The starting design is a 116-residue nanobody that sits against several strands and the neighbouring loops of its target, the large ribosomal subunit protein uL24 from the Terrabacteria group.

Target sequence: MMRKIVKGDEVEVIAGRNKGERGTVRKYIVESDRVVIEGVNLVKKHMKQGRARQAGIIEVEAPLHVSNVMLVEPGTDEPTRVGIRKDADGKNERFSKKTGNSIPNPNA

Starting nanobody: QLQLVESGGGLVQAGGSMRLSCAASGSIDDDLIGWHRQAPGKQRELVAAIYDEITYYDDSVKGRFTISRDNTKNTVYLQMNSLKVEDTAVYYCARLDLVTDEWTYWGQGTQVTVSS

In silico complex, binder last:
């Protein structure tokens, strides 16, 4: 099954407190349709359990739902919605709904 | 399904050093991996964690333990120096689920015993 947003894509956040921020998709979480975006939605995690006075803190990119991001099209540097179509060889490919250009798989 | 396997434990004298390995069955480059320990009669506690270049250490091990990652081997290490009897425990590695904030994919553990 081909996803519209995959690890390695550049995306722009289109809603919420991170609106307008861009980054590379570090991870796609299939179970919840969320993405982890490098440098985006940084939150502090308290890493300690069982003792309230000693909290270790690690900063992580908290996942964002995929509906809150758009792919930044390579070449145009513009956010776009993504479609799936058949290429000349009959294989599925992603394409920009804004330009019609194909969108290469960053993991190929 | 991701599997994590701990190794490298054993018996060591106080003041000694030991390196633990957490080998993953697939890529963990983008995961938050934590080393935990459980001493006899105590609750499991987080000792160290790594996420990308960011590390965390419990106060009881700061300056003595170092967590690191070799992404080409899908392995996270825990270098333990200046070991104390209090470090005696079964050591486990796990991944933090960033959606649920729960530790998952626990390994079987590796015993570390520090003798005086």
């Amino acid at each position: 099954m081909m996803r519209k947003i995959v690890k390695g894509d550049e995306v722009e956040v289109i809603a919420g407190r991170n609106k307008g921020e861009r980054g590379t998709v570090r991870k796609y979480i299939v179970e919840s349709d969320r993405v982890v975006i490098e440098g985006v939605n940084l939150v502090k995690k308290h890493m300690k359990q069982g003792r309230a006075r000693q909290a270790g803190i690690i900063e992580v990119e908290a996942p964002l739902h995929v509906s809150n991001v758009m792919l930044v099209e390579p070449g145009t540097d513009e956010p776009t919605r993504v479609g799936i179509r058949k290429d000349a060889d009959g294989k599925n490919e992603r394409f920009s709904k804004k330009t019609g250009n194909s969108i290469p798989n960053p993991n190929a | 399904q991701l599997q994590l396997v701990e190794s490298g434990g054993g018996l060591v004298q106080a003041g000694g050093s030991m390196r633990l390995s957490c080998a993953a069955s697939g890529s963990i480059d983008d995961d938050l991996i934590g080393w935990h320990r459980q001493a006899p009669g105590k609750q499991r506690e987080l000792v160290a964690a790594i996420y990308d270049e960011i590390t965390y250490y419990d106060d009881s091990v700061k300056g003595r333990f170092t967590i690191s990652r070799d992404n080409t081997k899908n392995t996270v290490y825990l270098q333990m120096n200046s070991l104390k009897v209090e470090d005696t425990a079964v050591y486990y590695c796990a991944r933090l689920d960033l959606v649920t904030d729960e530790w998952t994919y626990w390994g079987q553990g590796t015993q570390v015993t520090v003798s005086s």

Residues are numbered sequentially along each chain, without an antibody scheme. All three binding loops reach the target. In CDR1, Asp30 and Asp31 pair with basic side chains, and Leu32 rests on target Ile58. CDR2 lays Tyr51, Ile54 and Tyr56 along the target's Gly56 to Glu61 stretch. In CDR3, Leu98 and Val99 meet target Pro63, while Asp101 pairs with target Lys45.

Every structure and effect here comes from a computer prediction of the interface, not from a measurement. Each step mutates the nanobody and is compared with the reference, the best design so far.

Problem: What does Leu32Glu + Ile54Arg do to the starting design?

Solution: It ranks worse. Both original side chains lie against target Ile58, and the variant has no reliable predicted placement. Putting charges around a hydrophobic residue may be the cost, though the two mutations cannot be separated here.

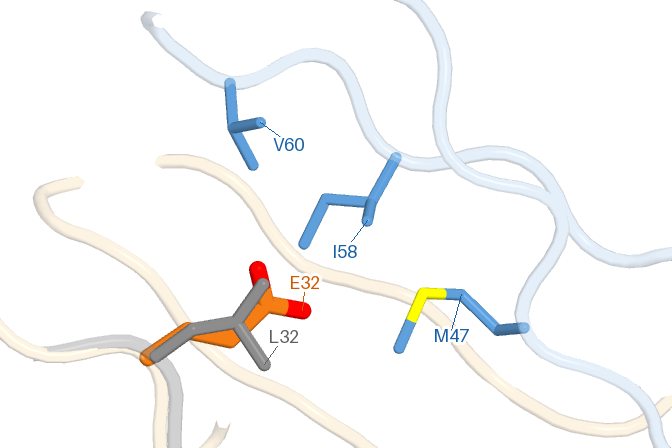
Leu32Glu, overlaid on the earlier pose, with the old side chain in gray, the new one in orange and target Met47, Ile58 and Val60 in blue. In every panel, a dashed line is a polar contact in that particular model; only those that persist from model to model count as bonds in the text.

Problem: How does Tyr51Phe fare in CDR2?

Solution: It ranks far worse. Tyr51 touches target Val60 and Glu61 and hydrogen-bonds to the latter. Phenylalanine keeps the ring but lacks the hydroxyl, and the complex is no longer predicted with confidence. That suggests the polar tip matters a great deal.

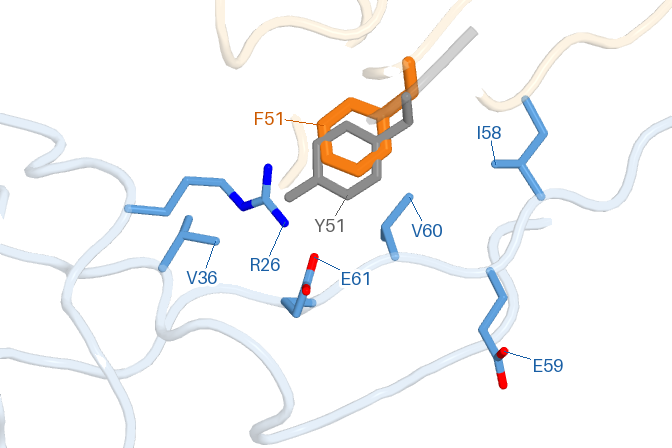
Tyr51Phe beside target Ile58, Val60 and Glu61.

Problem: What comes of Asp30Glu + Asp101Gln?

Solution: The pair ranks worse. In the reference, Asp30 forms salt bridges with target Lys7 and Arg26, as Asp101 does with target Lys45. One mutation lengthens an acid and the other removes a charge. Either could upset those pairings, but the variant's position is too uncertain to tell.

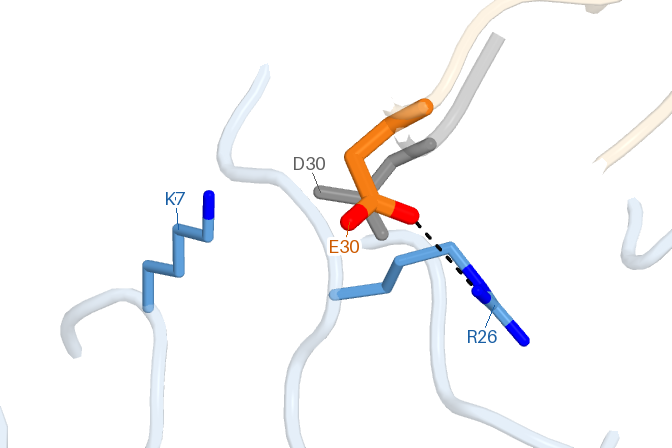
Asp30Glu with target Lys7 and Arg26.

Problem: Where does Ile54Lys leave the design?

Solution: It ranks better and becomes the reference. Lysine's long carbon chain keeps the contact with target Ile58, and the residue adds a hydrogen bond to the backbone of target Glu59. A side chain with a greasy stem and a polar end seems to suit this strand. Elsewhere, binder Asp59 gains a salt bridge with target Lys48, while Leu32 and Tyr51 lose their packing against target Ile58 and Glu61, respectively.

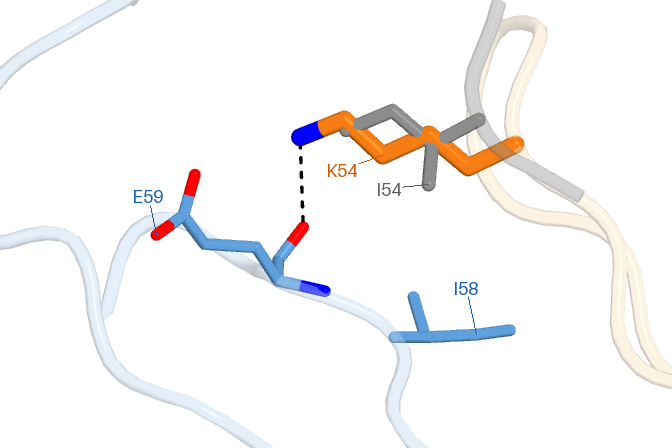
Ile54Lys alongside target Ile58 and Glu59.

Problem: With Lys54 in place, what is the effect of Tyr51Arg + Arg95Trp?

Solution: This variant ranks far worse, with no dependable pose. It removes the positive charge that binder Arg95 holds near target Lys27, but also the tyrosine that covers target Ile58 and Val60 and bonds to Glu61. Given Tyr51Phe, position 51 is a likely contributor, though the bulky tryptophan may also hurt.

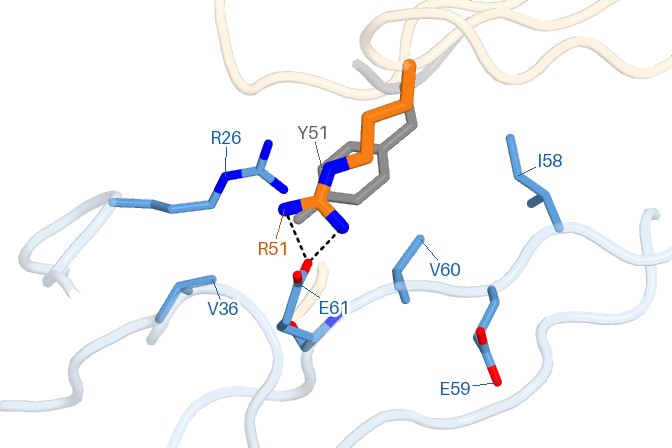
Tyr51Arg near target Ile58, Val60 and Glu61.

Problem: How does Asp58Thr + Asp101Glu compare?

Solution: It ranks worse. Glu101 preserves the salt bridge with target Lys45, and binder position 58 only grazes the target before and after. The binder's Glu45 picks up target Gln49, but its Asp59 loses the salt bridge to target Lys48, which may account for the drop.

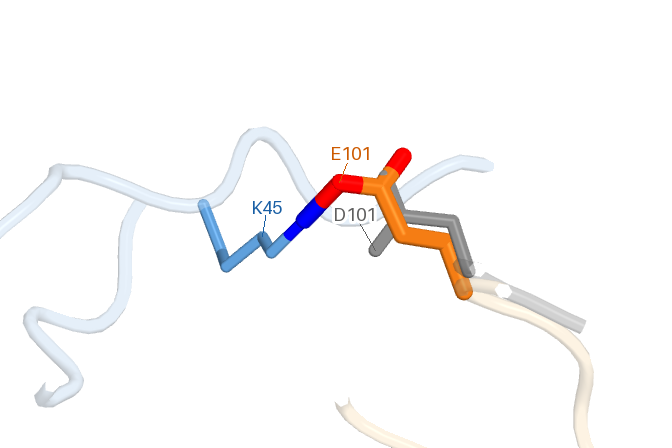
Asp101Glu next to target Lys45.

Problem: What happens with Leu32Phe + Tyr56Ile + Leu98Lys?

Solution: The combination ranks far worse. In the reference, Leu32 skims target Ile58 and Val60, Tyr56 covers target Met47, Gly56 and Ile58, and Leu98 meets target Pro63. Changing size, shape and charge across these largely nonpolar contacts leaves no trustworthy complex and no single mutation to blame.

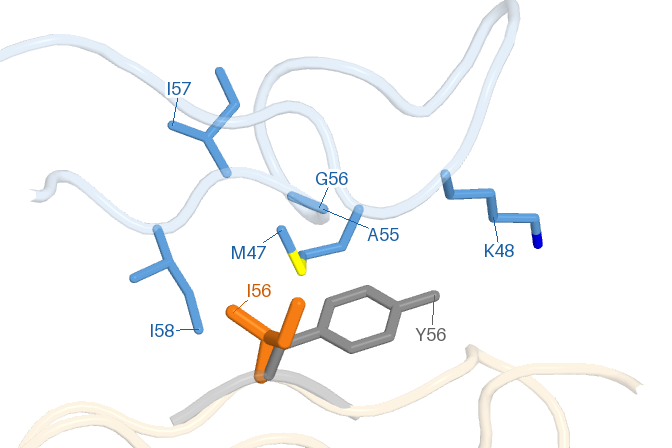
Tyr56Ile, overlaid on the earlier pose, with target Met47, Gly56 and Ile58.

Problem: What follows from Asp30Trp + Tyr56Ser + Val99Ile?

Solution: The combination ranks better, and all three mutations carry forward. Trp30 trades the aspartate's salt bridges for a broad surface against target Arg26 and Glu38. Ser56 keeps only target Ile58, and Ile99 retains target Ile29 and Arg34 while leaving Pro63. The binder's Leu32 returns to target Ile58, its framework residues Glu45 and Leu46 engage target Gln49, and its Asp52 and Asp59 part from target Arg26 and Lys48. The new packing may outweigh the lost charge pairs, but the credit belongs to the set.

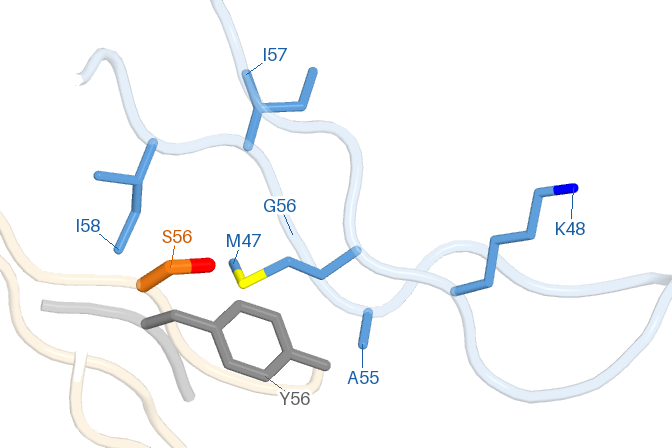
Tyr56Ser among target Met47, Gly56 and Ile58.

Problem: On this reference, how does Trp30Tyr + Ser56Tyr do?

Solution: It ranks about the same, so the reference stays. Tyr30 holds on to target Arg26 and exchanges Glu38 for Val36 and Glu61. Tyr56 spreads over target Met47, Lys48, Gly56 and Ile58, and binder Asp59 regains target Lys48. Framework contacts with target Gln49 and Ala55 disappear, so gains and losses may cancel.

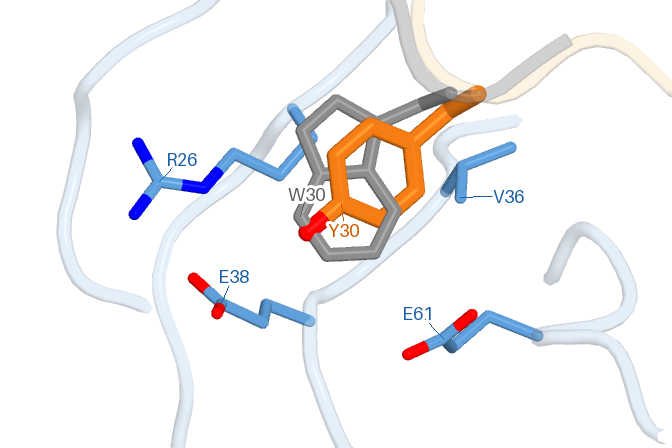
Trp30Tyr with target Arg26, Val36, Glu38 and Glu61.

Problem: What does Lys54Arg + Asp101Glu + Trp103Ile change?

Solution: The ranking is essentially level, and the mutations are not kept. Like the lysine, Arg54 touches target Ile58 and bonds to the Glu59 backbone, though the salt bridge moves from target Glu59 to Glu61. Glu101 touches target Lys45 without a salt bridge, and Ile103 gives up the tryptophan's contact with target Met47. Those CDR3 losses appear tolerable in this combination.

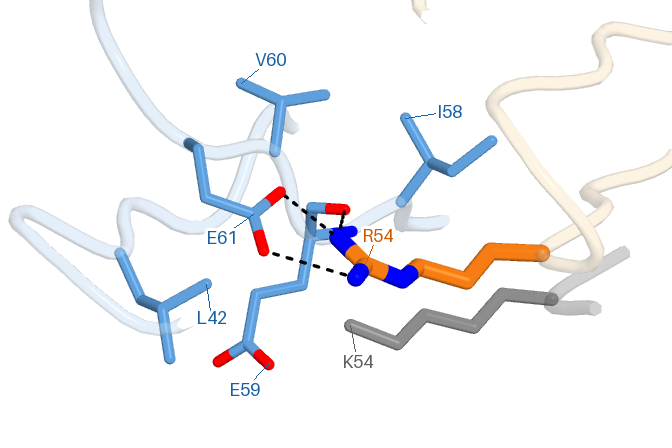
Lys54Arg beside target Ile58, Glu59 and Glu61.

Problem: How does the design respond to Tyr51Lys?

Solution: It ranks worse. Lys51 still reaches target Val60 and forms a salt bridge with Glu61, but lacks the tyrosine's contact with target Ile58 and its bond to the Glu61 backbone. Binder Leu98 also loses a backbone hydrogen bond to target Lys45. A complementary charge apparently replaces only part of what tyrosine offers.

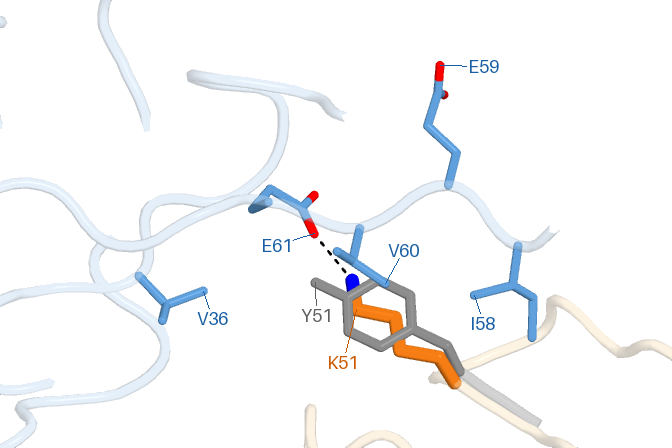
Tyr51Lys near target Ile58, Val60 and Glu61.

Problem: What is the result of Leu32Glu + Thr55Leu?

Solution: It ranks far worse and cannot be placed reliably. Leu32 lies against target Met47 and Ile58 in the reference, whereas Thr55 only brushes the latter. An acid on that hydrophobic patch is the more obvious suspect, although this step does not isolate it.

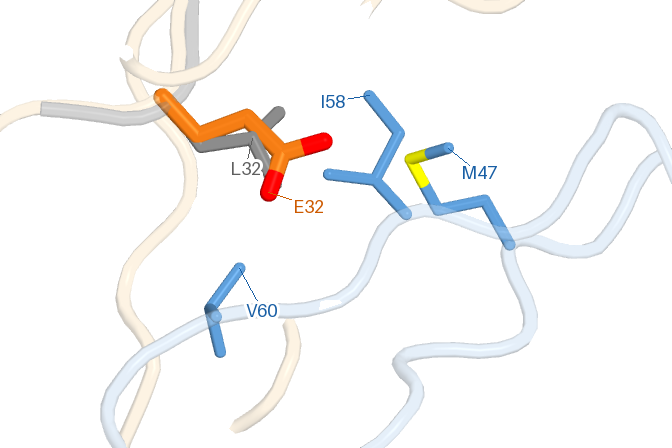
Leu32Glu, overlaid on the earlier pose, with target Met47, Ile58 and Val60.

Problem: Where does Tyr51Asp + Asp58Glu + Ile99Thr land?

Solution: It ranks far worse, again without a convincing complex. The original residues contact target Ile58, Val60 and Glu61 (Tyr51), target Gln49 (Asp58), and target Ile29 and Arg34 (Ile99). Asp51 would remove the ring and bring a negative charge toward target Glu61, a plausible penalty to which the other mutations may add.

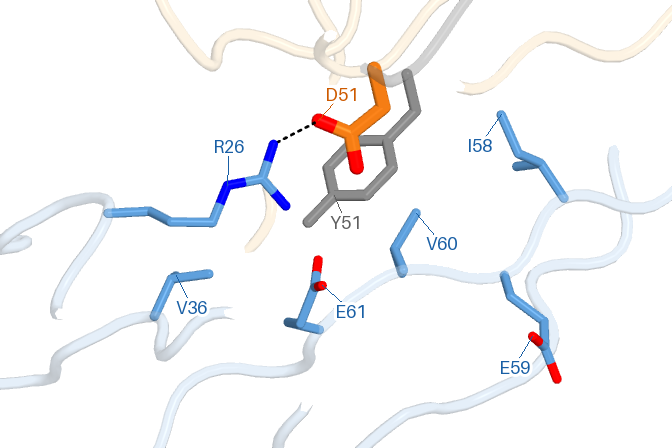
Tyr51Asp with target Ile58, Val60 and Glu61.

Problem: What about Ser56Asn + Asp101Tyr?

Solution: The variant roughly ties with the reference and is set aside. Asn56 touches target Gly56 instead of Ile58, and Tyr101 leans on target Lys45 where the aspartate formed a salt bridge. Framework contacts with target Gln49 and Ala55 go too. The charge at binder position 101 seems dispensable here.

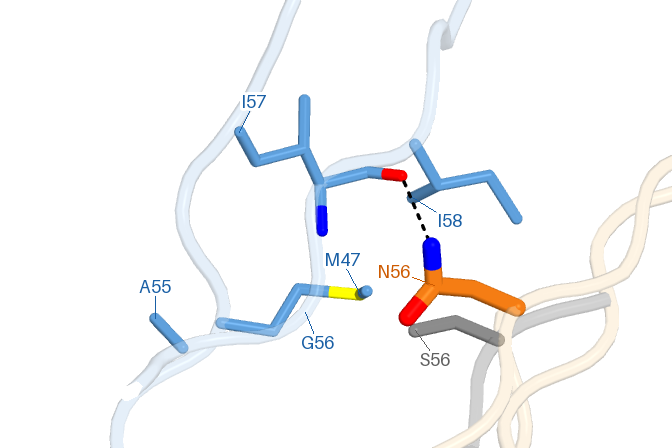
Ser56Asn near target Gly56 and Ile58.

Problem: How does Asp31Ala + Arg95Lys turn out?

Solution: It ranks worse. Ala31 cannot keep the salt bridge with target Lys27, while Lys95 still places a positive charge near that residue. Repulsion left without a balancing acid is a reasonable explanation. Binder Trp103 also leaves target Met47, although binder Glu45 gains a salt bridge with target Arg53.

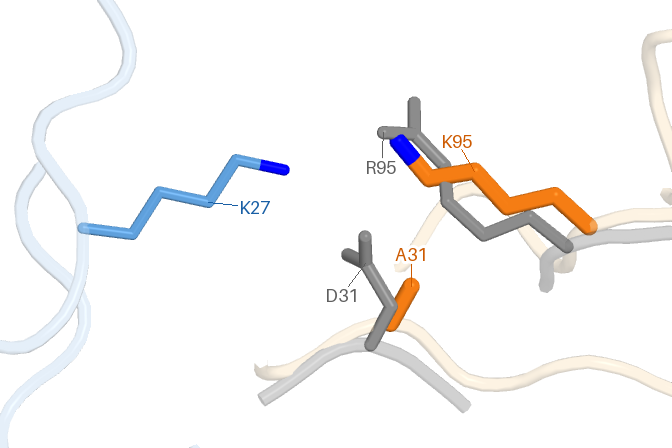
Arg95Lys and Asp31Ala around target Lys27.

Problem: What does Trp30Lys + Ser56Tyr bring?

Solution: It ranks better and takes over as the reference. Lys30 lies along target Arg26 and Val36 and forms a salt bridge with target Glu61. It shares a charge with that arginine, but binder Asp29 now pairs with the arginine and may soften the repulsion. Binder Asp52 also ends up near the like-charged target Glu61.

As with Trp30Tyr + Ser56Tyr, Tyr56 covers target Met47, Lys48, Gly56 and Ile58, binder Asp59 pairs with target Lys48, and the framework leaves target Gln49 and Ala55. That variant only ties and differs from this one solely at position 30, so the advantage over it belongs to the lysine, probably through its salt bridge.

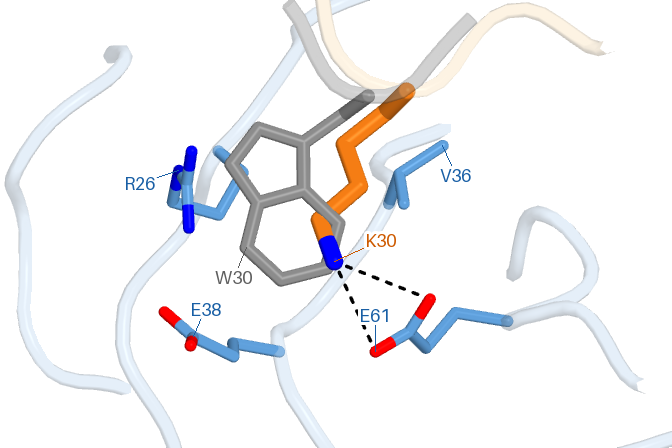
Trp30Lys among target Arg26, Val36, Glu38 and Glu61.

Problem: How does Leu32Asp fare on its own?

Solution: This single mutation ranks far worse. Leu32 rests on target Met47 and Ile58, and with aspartate in its place the nanobody has no reliable pose. A short, charged side chain probably cannot cover that nonpolar patch and is costly to bury, which also fits both variants containing Leu32Glu.

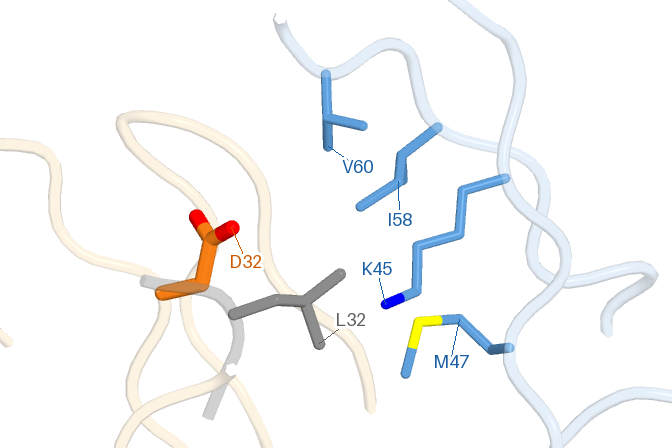
Leu32Asp with target Lys45, Met47, Ile58 and Val60.

Problem: What difference does Lys30Arg make?

Solution: It ranks about the same, and Lys30 stays. Arginine keeps the contacts with target Arg26 and Val36 and the salt bridge with Glu61. Either long, basic side chain seems to serve.

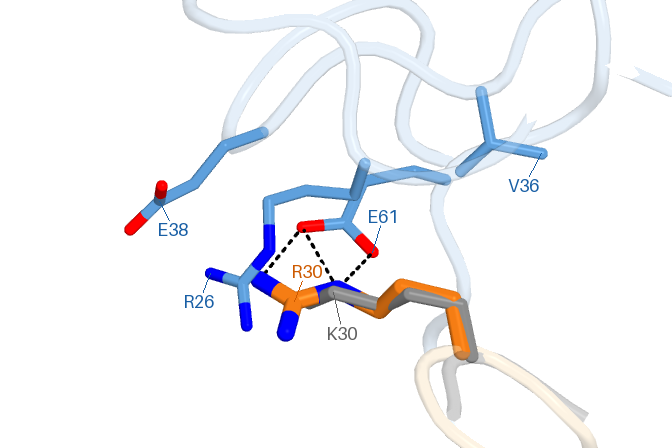
Lys30Arg beside target Arg26, Val36, Glu38 and Glu61.

Problem: What is the effect of Leu32Phe alone?

Solution: The variant ranks worse, so leucine remains. Phe32 keeps target Met47 and Ile58 and also reaches Lys45 and Val60, while binder Lys54 gains contact with target Ile58. However, binder Tyr51 loses target Ile58 and binder Tyr56 loses target Lys48. The larger ring may make its extra contacts by pushing these tyrosines out of place.

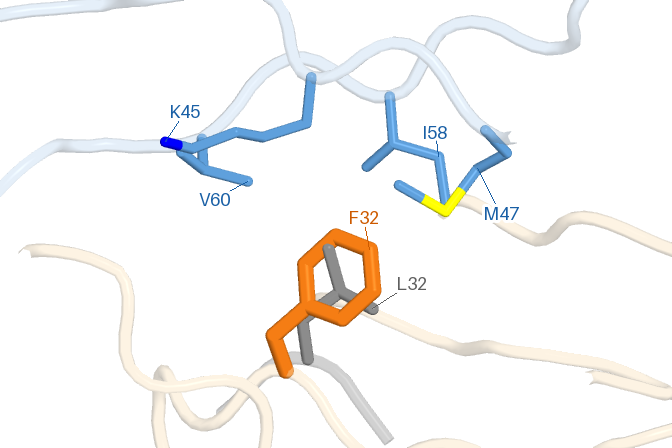
Leu32Phe among target Lys45, Met47, Ile58 and Val60.

The best design overall is the reference left by Trp30Lys + Ser56Tyr. It differs from the start by Asp30Lys + Ile54Lys + Val99Ile, with position 56 back at tyrosine. It ranks far better than the starting design, and its interface is predicted with confidence.

Final nanobody: QLQLVESGGGLVQAGGSMRLSCAASGSIDKDLIGWHRQAPGKQRELVAAIYDEKTYYDDSVKGRFTISRDNTKNTVYLQMNSLKVEDTAVYYCARLDLITDEWTYWGQGTQVTVSS

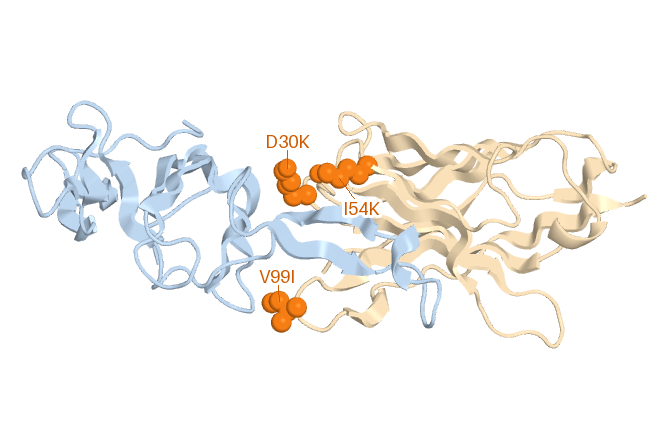
The whole final complex, with the target in pale blue, the nanobody in pale orange and the side chains of Asp30Lys, Ile54Lys and Val99Ile as orange spheres.

For this target, the predictions favor a well-fitted cover over its Met47, Ile58 and Val60, with polar partners for its Glu59 and Glu61. Binder positions 32 and 51 appear to carry that interface. Position 32 does best with leucine, nonpolar and moderate in size, and position 51 with tyrosine, which supplies both a ring and a hydroxyl. Tyr56 extends the cover, although smaller polar residues are tolerated there in some combinations.

Around that core, the predictions favor long, basic side chains at binder positions 30 and 54, reaching target Glu61 and the Glu59 backbone. The best design also keeps acids at 29, 31 and 59, facing target Arg26, Lys27 and Lys48, and nonpolar residues at 98 and 99, though no step tests these alone. Position 101 appears more forgiving. The changes to avoid are an acid or a bulky ring at 32, any of the tested replacements for Tyr51, and probably the loss of Asp31 while a positive charge remains near target Lys27.